A tyrosine lies on one of the strands of bacterial dTDP-4-dehydrorhamnose 3,5-epimerase, in a patch of sheet and loops covered by a 63-residue, two-helix minibinder. Every structure and binding outcome here is computed, with nothing measured.

Target sequence: MNIIPLAIEGVLLLQNFMAEDERGFFVKTFHESLFKNNGLQSHFKESYYSMSKKNIIRGMHFQLPPHEHEKLVYVTNGEILDVVVDIRKGSLTYGHYVTATLKEKSDSIYIPKGCAHGFLTISDSATVVYNVSSVYEPTADAGIRWDSFGFDWLGVKKTIISKRDQGFLSFSEFKSPF

Starting binder: MIREIRKLLKDFRKSVRQWFRDLKRDLEVAENGKGVKIVLKQARRQMKHILAYFGRKLRKILQ

Structure prediction before any mutation:
């Protein structure tokens, strides 16, 4: 596993072990000892996946303390542009964002506590898998508005944003709990 | 100190290499002139962030 730091402390692109032959491919997305030995969360408590159609935007999501969590995110089919915003008030990069393209047979993104996460689906469809270090807590579910932190989403004009995601505060109005 | 600087340079090179890969991919997805301008604007902003981030880390090591 090769680790590529992005320009927000603790946000990492993880280049996974992959093997491919005439039968297909294998990708190892999590290995306890490798994560632990690199100072990463090695105890995930919940996993889920979603399918999203082309041009769909989801985000920007996090859970409030004390229910904050790390996320390990990867794609099993298709391609997404993953976006992470630093919402840690003491961070040198507070309010900055980084992006990474994730696709099948490729990298995962590791997201520390105190960051908001979202993505744009680039392919006709994409299946996105999440591993998180704390379970879903409805009262802690939170976010910032997807179009409020200076990212233009590659100029996508036709998208569908859920009512929930539309309802988050703008980043400029947001008071971070981190 | 020398190990810290060596690690920082290694990480910086990885981040810049990844930035180039992402730019190439985003340009392929853009397909047309309007999309290309947006991709280039975002890539420039991301490179500014990379330089500022690693520059600040280097300054902290040298203090």
């Amino acid at each position: 596993m090769n680790i590529i730091p992005l320009a927000i402390e603790g946000v990492l692109l993880l280049q996974n072990f992959m093997a491919e032959d005439e039968r297909g491919f294998f990708v190892k997305t999590f290995h306890e000892s490798l994560f632990k030995n690199n100072g990463l969360q090695s105890h995930f408590k919940e996993s889920y996946y979603s399918m999203s159609k082309k041009n769909i935007i989801r985000g920007m999501h996090f859970q409030l303390p004390p229910h904050e969590h790390e996320k390990l995110v990867y794609v099993t089919n298709g391609e997404i542009l993953d976006v992470v915003v630093d919402i840690r008030k003491g961070s040198l990069t507070y309010g900055h964002y980084v992006t990474a393209t994730l696709k099948e047979k490729s990298d995962s993104i590791y997201i520390p506590k105190g960051c908001a996460h979202g993505f744009l689906t680039i392919s006709d469809s994409a299946t996105v898998v999440y591993n998180v270090s704390s379970v879903y807590e409805p009262t802690a579910d939170a976010g910032i508005r997807w179009d409020s932190f200076g990212f233009d989403w590659l100029g996508v004009k036709k998208t569908i944003i859920s009512k929930r995601d539309q309802g988050f505060l703008s980043f400029s109005e947001f008071k971070s709990p981190f | 100190m020398i190990r810290e600087i060596r690690k920082l340079l290694k990480d910086f090179r990885k981040s810049v290499r990844q930035w180039f890969r992402d730019l190439k991919r985003d340009l392929e997805v853009a397909e047309n002139g309007k999309g290309v301008k947006i991709v280039l604007k975002q890539a420039r902003r991301q490179m500014k962030h990379i330089l500022a981030y690693f520059g600040r880390k280097l300054r902290k090591i040298l203090q």

The tyrosine is the target's Tyr97. Binder helix 2 crosses it, reaching the target's Leu154 at one end and Glu9 at the other, while helix 1 runs from the target's Pro5 toward Glu79 and Ile122. The starting design is the first running best.

The first variant, D11N, ranks about level with it. On helix 1, Asn11 rests against the target's Pro5 just as aspartate does, which suggests that this contact needs no negative charge.

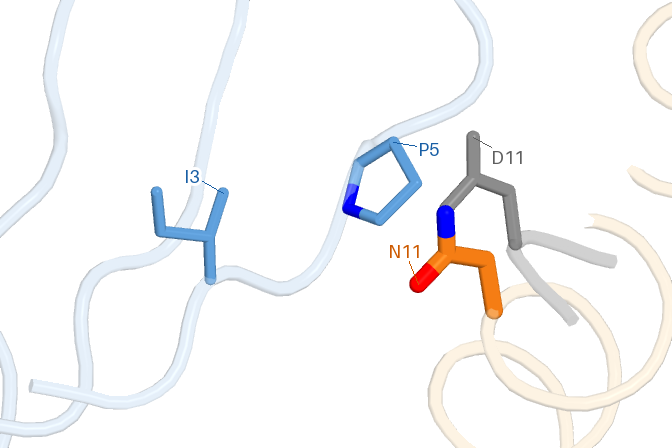
D11N, with the old side chain in gray, the new one in orange, and target Ile3 and Pro5 in blue. The close-ups each come from a single predicted structure, whose polar contacts are dashed; some don't hold up in repeat predictions, and the text doesn't count them.

Q42S also leaves predicted affinity about where it was. The binder's Gln42, on helix 2, lies against the target's Phe151, whereas the shorter serine only grazes that ring and Tyr97. The glutamine's packing appears to contribute little.

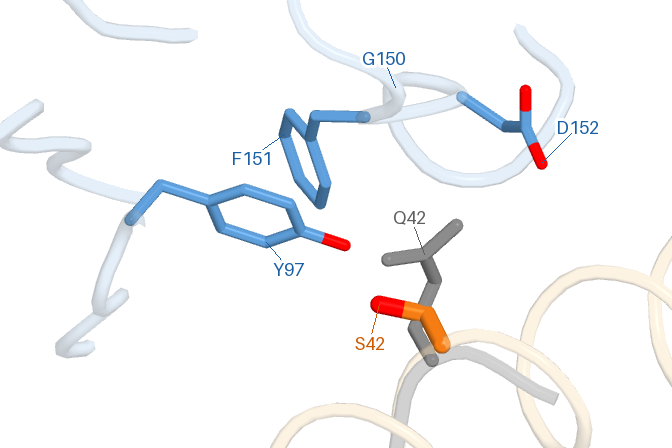
Q42S beside target Tyr97, Gly150, Phe151 and Asp152.

With Y53D, predicted affinity falls sharply. Tyr53 on helix 2 covers the target's Ala7, Ile8 and Glu9 and hydrogen-bonds to Glu9. The variant cannot be placed reliably, but aspartate would plausibly give up the ring's packing and bring a repelling charge near Glu9.

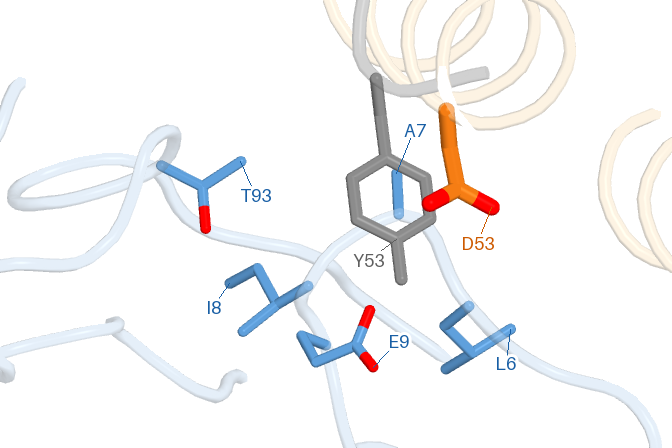
Y53D with target Ala7, Ile8, Glu9 and their neighbours.

D11G+K60Y ranks about the same as the start, which remains the running best. Gly11 keeps only a trace of contact with the target's Pro5. The binder's Lys60 just brushes target Leu92, and Tyr60 finds no lasting partner. Neither original side chain seems essential, though the two effects are not separated.

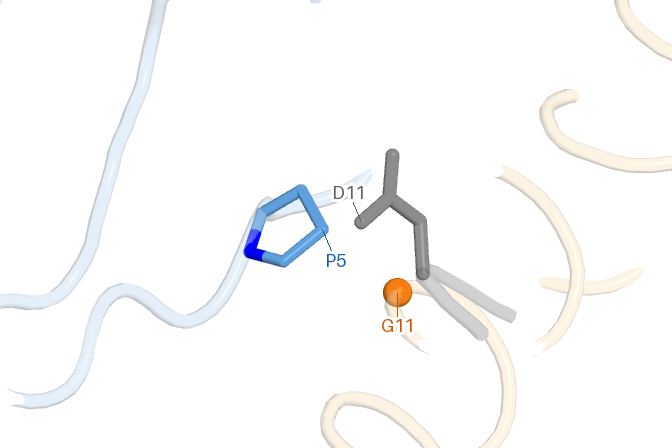
D11G next to target Pro5.

D11I is expected to hurt. Asp11 touches the target's Pro5, but the isoleucine variant has no dependable pose to compare. Since asparagine and glycine are tolerated, the trouble may be a bulky, beta-branched side chain so near the proline.

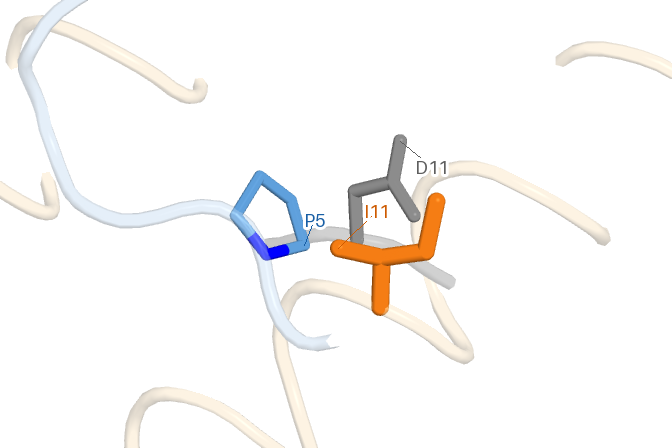
D11I next to target Pro5.

Q42I+R56L scores below the running best. It replaces two helix 2 residues: Gln42, which meets the target's Phe151, and Arg56, which lies on target Leu92 and hydrogen-bonds to its backbone. Leucine's side chain cannot make that bond, but the new arrangement is uncertain and neither change can be blamed alone.

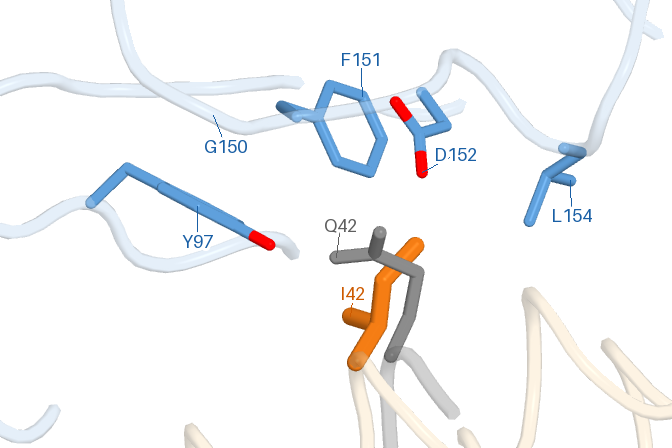
Q42I among target Tyr97, Phe151, Asp152 and Leu154.

With Q42D, predicted affinity rises greatly, and this variant becomes the running best. Asp42 keeps the contact with the target's Phe151 and adds both packing and a hydrogen bond to Tyr97. A short carboxylate is a good acceptor for a tyrosine hydroxyl, which probably explains much of the gain. Elsewhere, binder Val29 reaches target Leu154, and binder Gln46 moves its hydrogen bonding from the Tyr97 backbone to target Thr99.

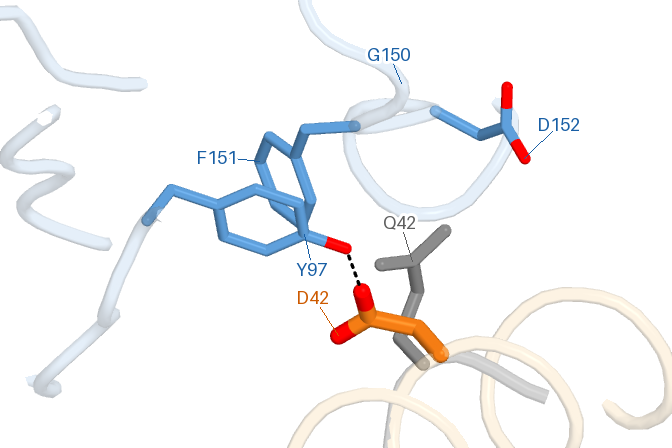
Q42D beside target Tyr97, Gly150, Phe151 and Asp152.

D22Y+D42K ranks far lower than the new running best and yields no trustworthy complex. Lysine removes the carboxylate that bonds to the target's Tyr97. On helix 1, tyrosine puts a large ring where Asp22 only skims target Thr99, Ala100 and Thr101. Either change could be responsible.

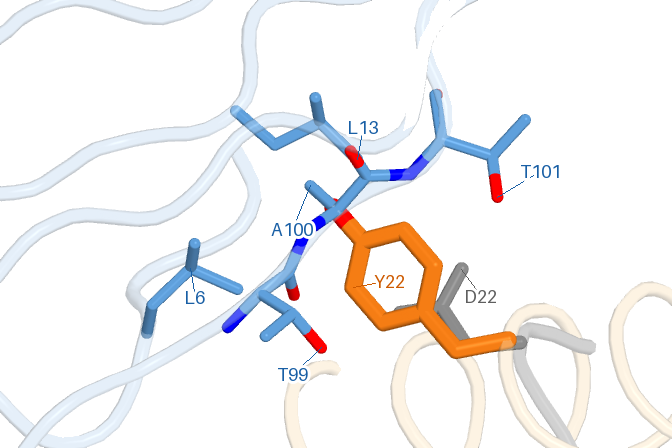
D22Y laid onto the earlier design's pose, near target Leu13, Thr99, Ala100 and Thr101.

Q18D+D22L is expected to hurt badly. In the running best, Gln18 on helix 1 sits against the target's Ile4 and Leu13, a nonpolar surface likely to suit a short, charged aspartate poorly. Leu22 also removes a polar group near target Thr101. With no reliable placement of the variant, both explanations remain tentative.

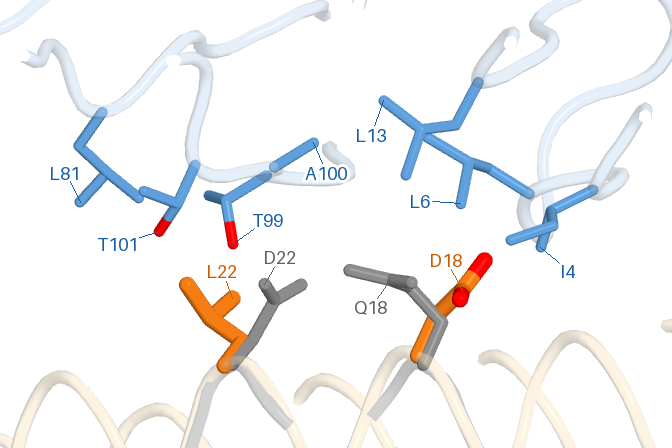
Q18D+D22L laid onto the earlier design's pose, with target Ile4, Leu13, Thr99 and Thr101.

Predicted affinity falls with D42E. Glu42 still touches the target's Phe151 but loses both the hydrogen bond and the packing with Tyr97, and binder Asp26 and Val29 part from target Leu154. The charge is unchanged, so the extra methylene probably puts the carboxylate out of position.

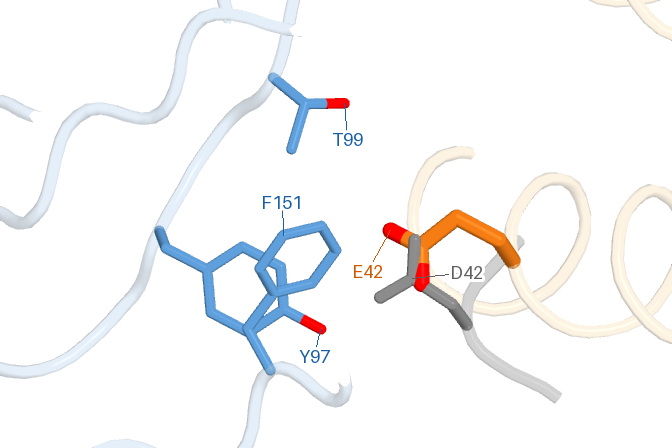
D42E with target Tyr97, Thr99 and Phe151.

R25Y scores far below the running best. Arg25 on helix 1 forms a salt bridge with the target's Glu79. Tyrosine hydrogen-bonds to that glutamate and spreads over target Thr101, Lys103 and Ile122, while binder Val29 loses target Leu154. Broader contact apparently cannot replace the charge pair.

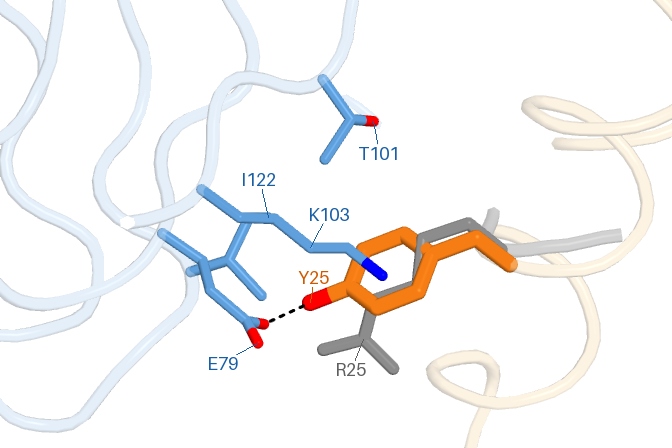
R25Y among target Glu79, Thr101, Lys103 and Ile122.

D11A makes no clear difference to the ranking and is not kept. Alanine still meets the target's Pro5, consistent with a small side chain being enough. Other contacts shift both ways: binder Arg45 gains a hydrogen bond to target Tyr97, for example, while binder Lys14 loses one to the backbone of target Ile3.

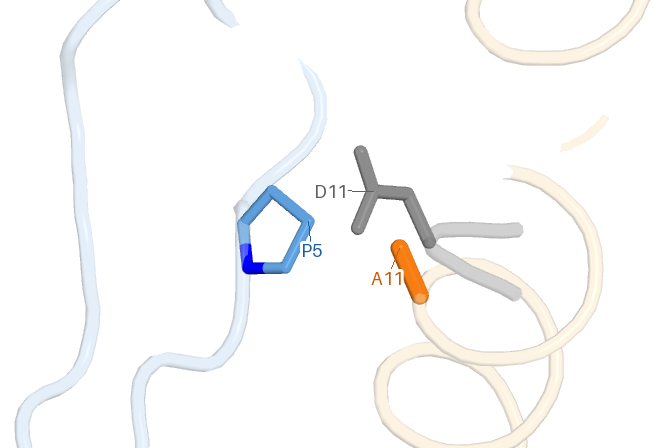
D11A next to target Pro5.

V29L roughly ties with the running best, so valine stays. Near the end of helix 1, Val29 touches both Ile122 and Leu154 of the target, while leucine holds only Ile122. That particular contact with Leu154 seems dispensable.

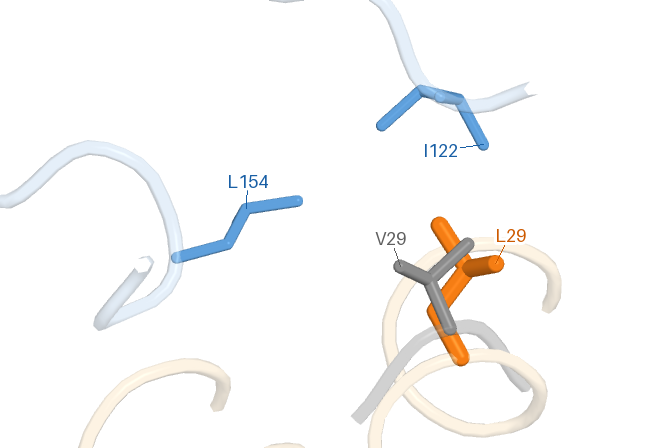
V29L with target Ile122 and Leu154.

R21Q+N32D ranks higher, and both changes are carried forward. In the binder's loop, Asn32 has no regular partner, whereas Asp32 forms a salt bridge with the target's Lys157. Binder Lys34 also no longer sits close to that like charge. On helix 1, Arg21 only grazes target Ile4 and Gln15, and Gln21 makes no persistent contact. The salt bridge is a plausible cause, but neither change is tested alone.

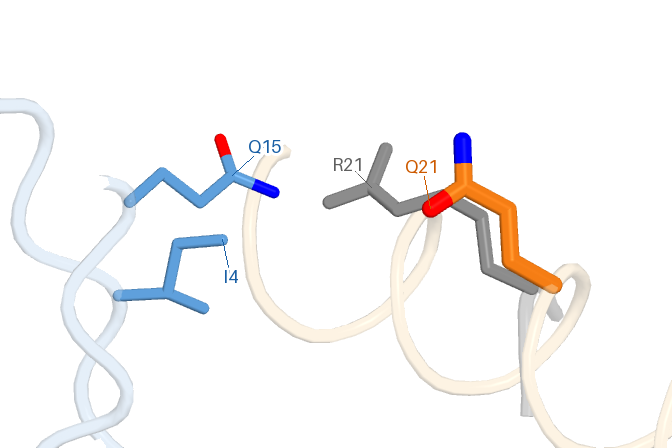
R21Q near target Ile4 and Gln15.

D22Q is expected to help, and it joins the running best. By this stage Asp22 hydrogen-bonds to the target's Thr101. Glutamine keeps such a bond, adds another to the Thr101 backbone and lies against Ala100. Its longer reach and an amide that can both donate and accept probably suit this strand. Binder Gln18 also picks up target Ile4, and binder Gln46 trades a bond to target Thr99 for one to the Tyr97 backbone.

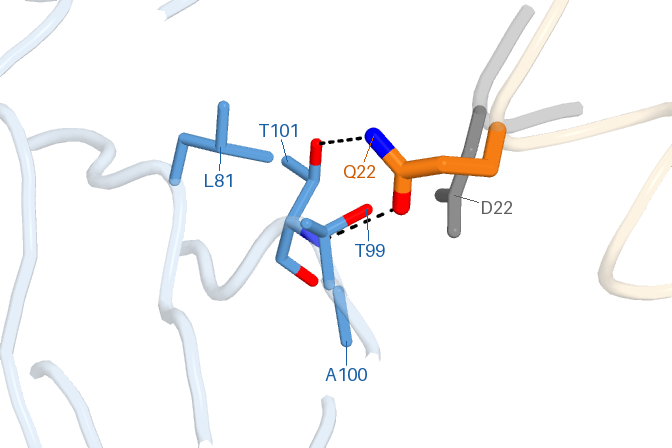
D22Q with target Leu81, Thr99, Ala100 and Thr101.

With V39I, predicted affinity falls steeply. Val39 on helix 2 rests on the target's Leu154, but isoleucine holds no stable contact. Farther along the helix, binder Arg45 loses target Tyr97, and binder Tyr53 loses its packing against target Glu9. One extra carbon may be enough to change how the helix sits.

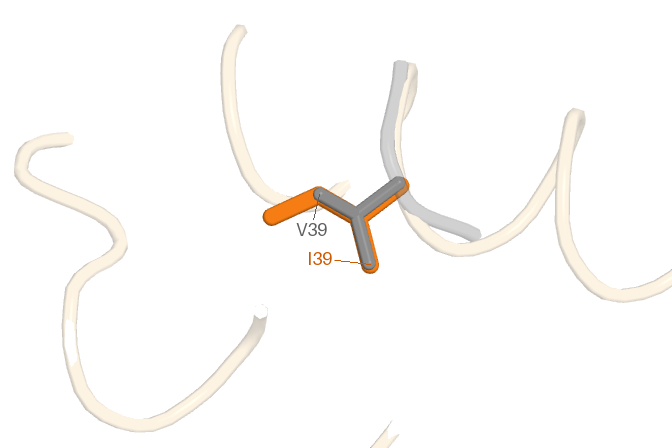
V39I, with the old binder laid onto the new pose and no target residue near enough to draw.

V39R ranks lower than the running best. Arginine keeps valine's contact with the target's Leu154 and adds a hydrogen bond to its backbone. However, binder Asp26 and Val29 both lose Leu154, and Val29 also leaves target Ile122. The long side chain seems to make its bond at the expense of the surrounding packing.

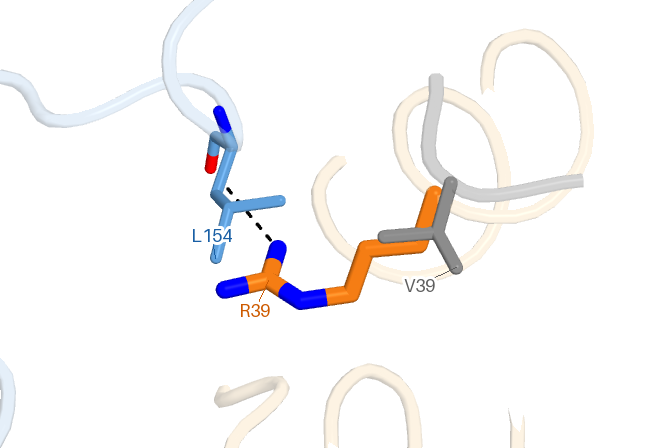
V39R beside target Leu154.

The best design overall carries R21Q+D22Q+N32D+Q42D. It ranks far higher than the start, and its interface is predicted with confidence.

Final binder: MIREIRKLLKDFRKSVRQWFQQLKRDLEVAEDGKGVKIVLKDARRQMKHILAYFGRKLRKILQ

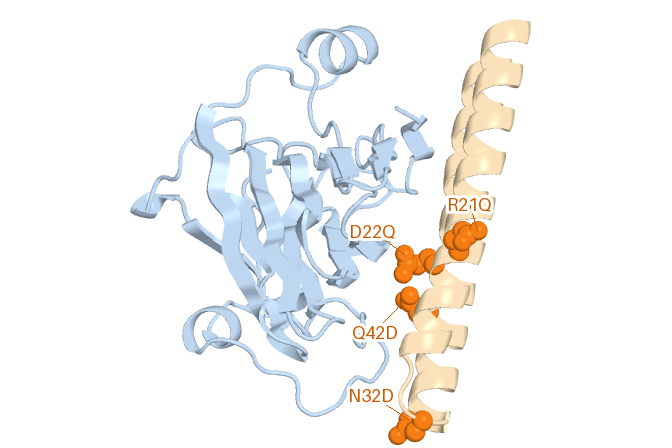
The final complex, with the target in pale blue, the binder in pale orange and the side chains that differ from the start as orange spheres.

Against this target, the predictions favor polar side chains of suitable length at two binder positions: aspartate at 42, bonding to the target's Tyr97 beside Phe151, and glutamine at 22, bonding to target Thr101. They also favor Arg25 paired with target Glu79, the Tyr53 ring over target Ala7 and Glu9, and a compact valine at 39 against target Leu154. An aspartate at 32 facing target Lys157 looks useful, though it is seen only together with Gln21. Binder position 11 accepts small side chains, and 29 takes valine or leucine.

The changes predicted to weaken binding are lengthening Asp42 to glutamate, enlarging Val39, trading Arg25 for tyrosine, putting aspartate at 53 and putting isoleucine at 11. Paired changes also argue, less directly, against aspartate at 18, tyrosine or leucine at 22, isoleucine or lysine at 42, and leucine at 56.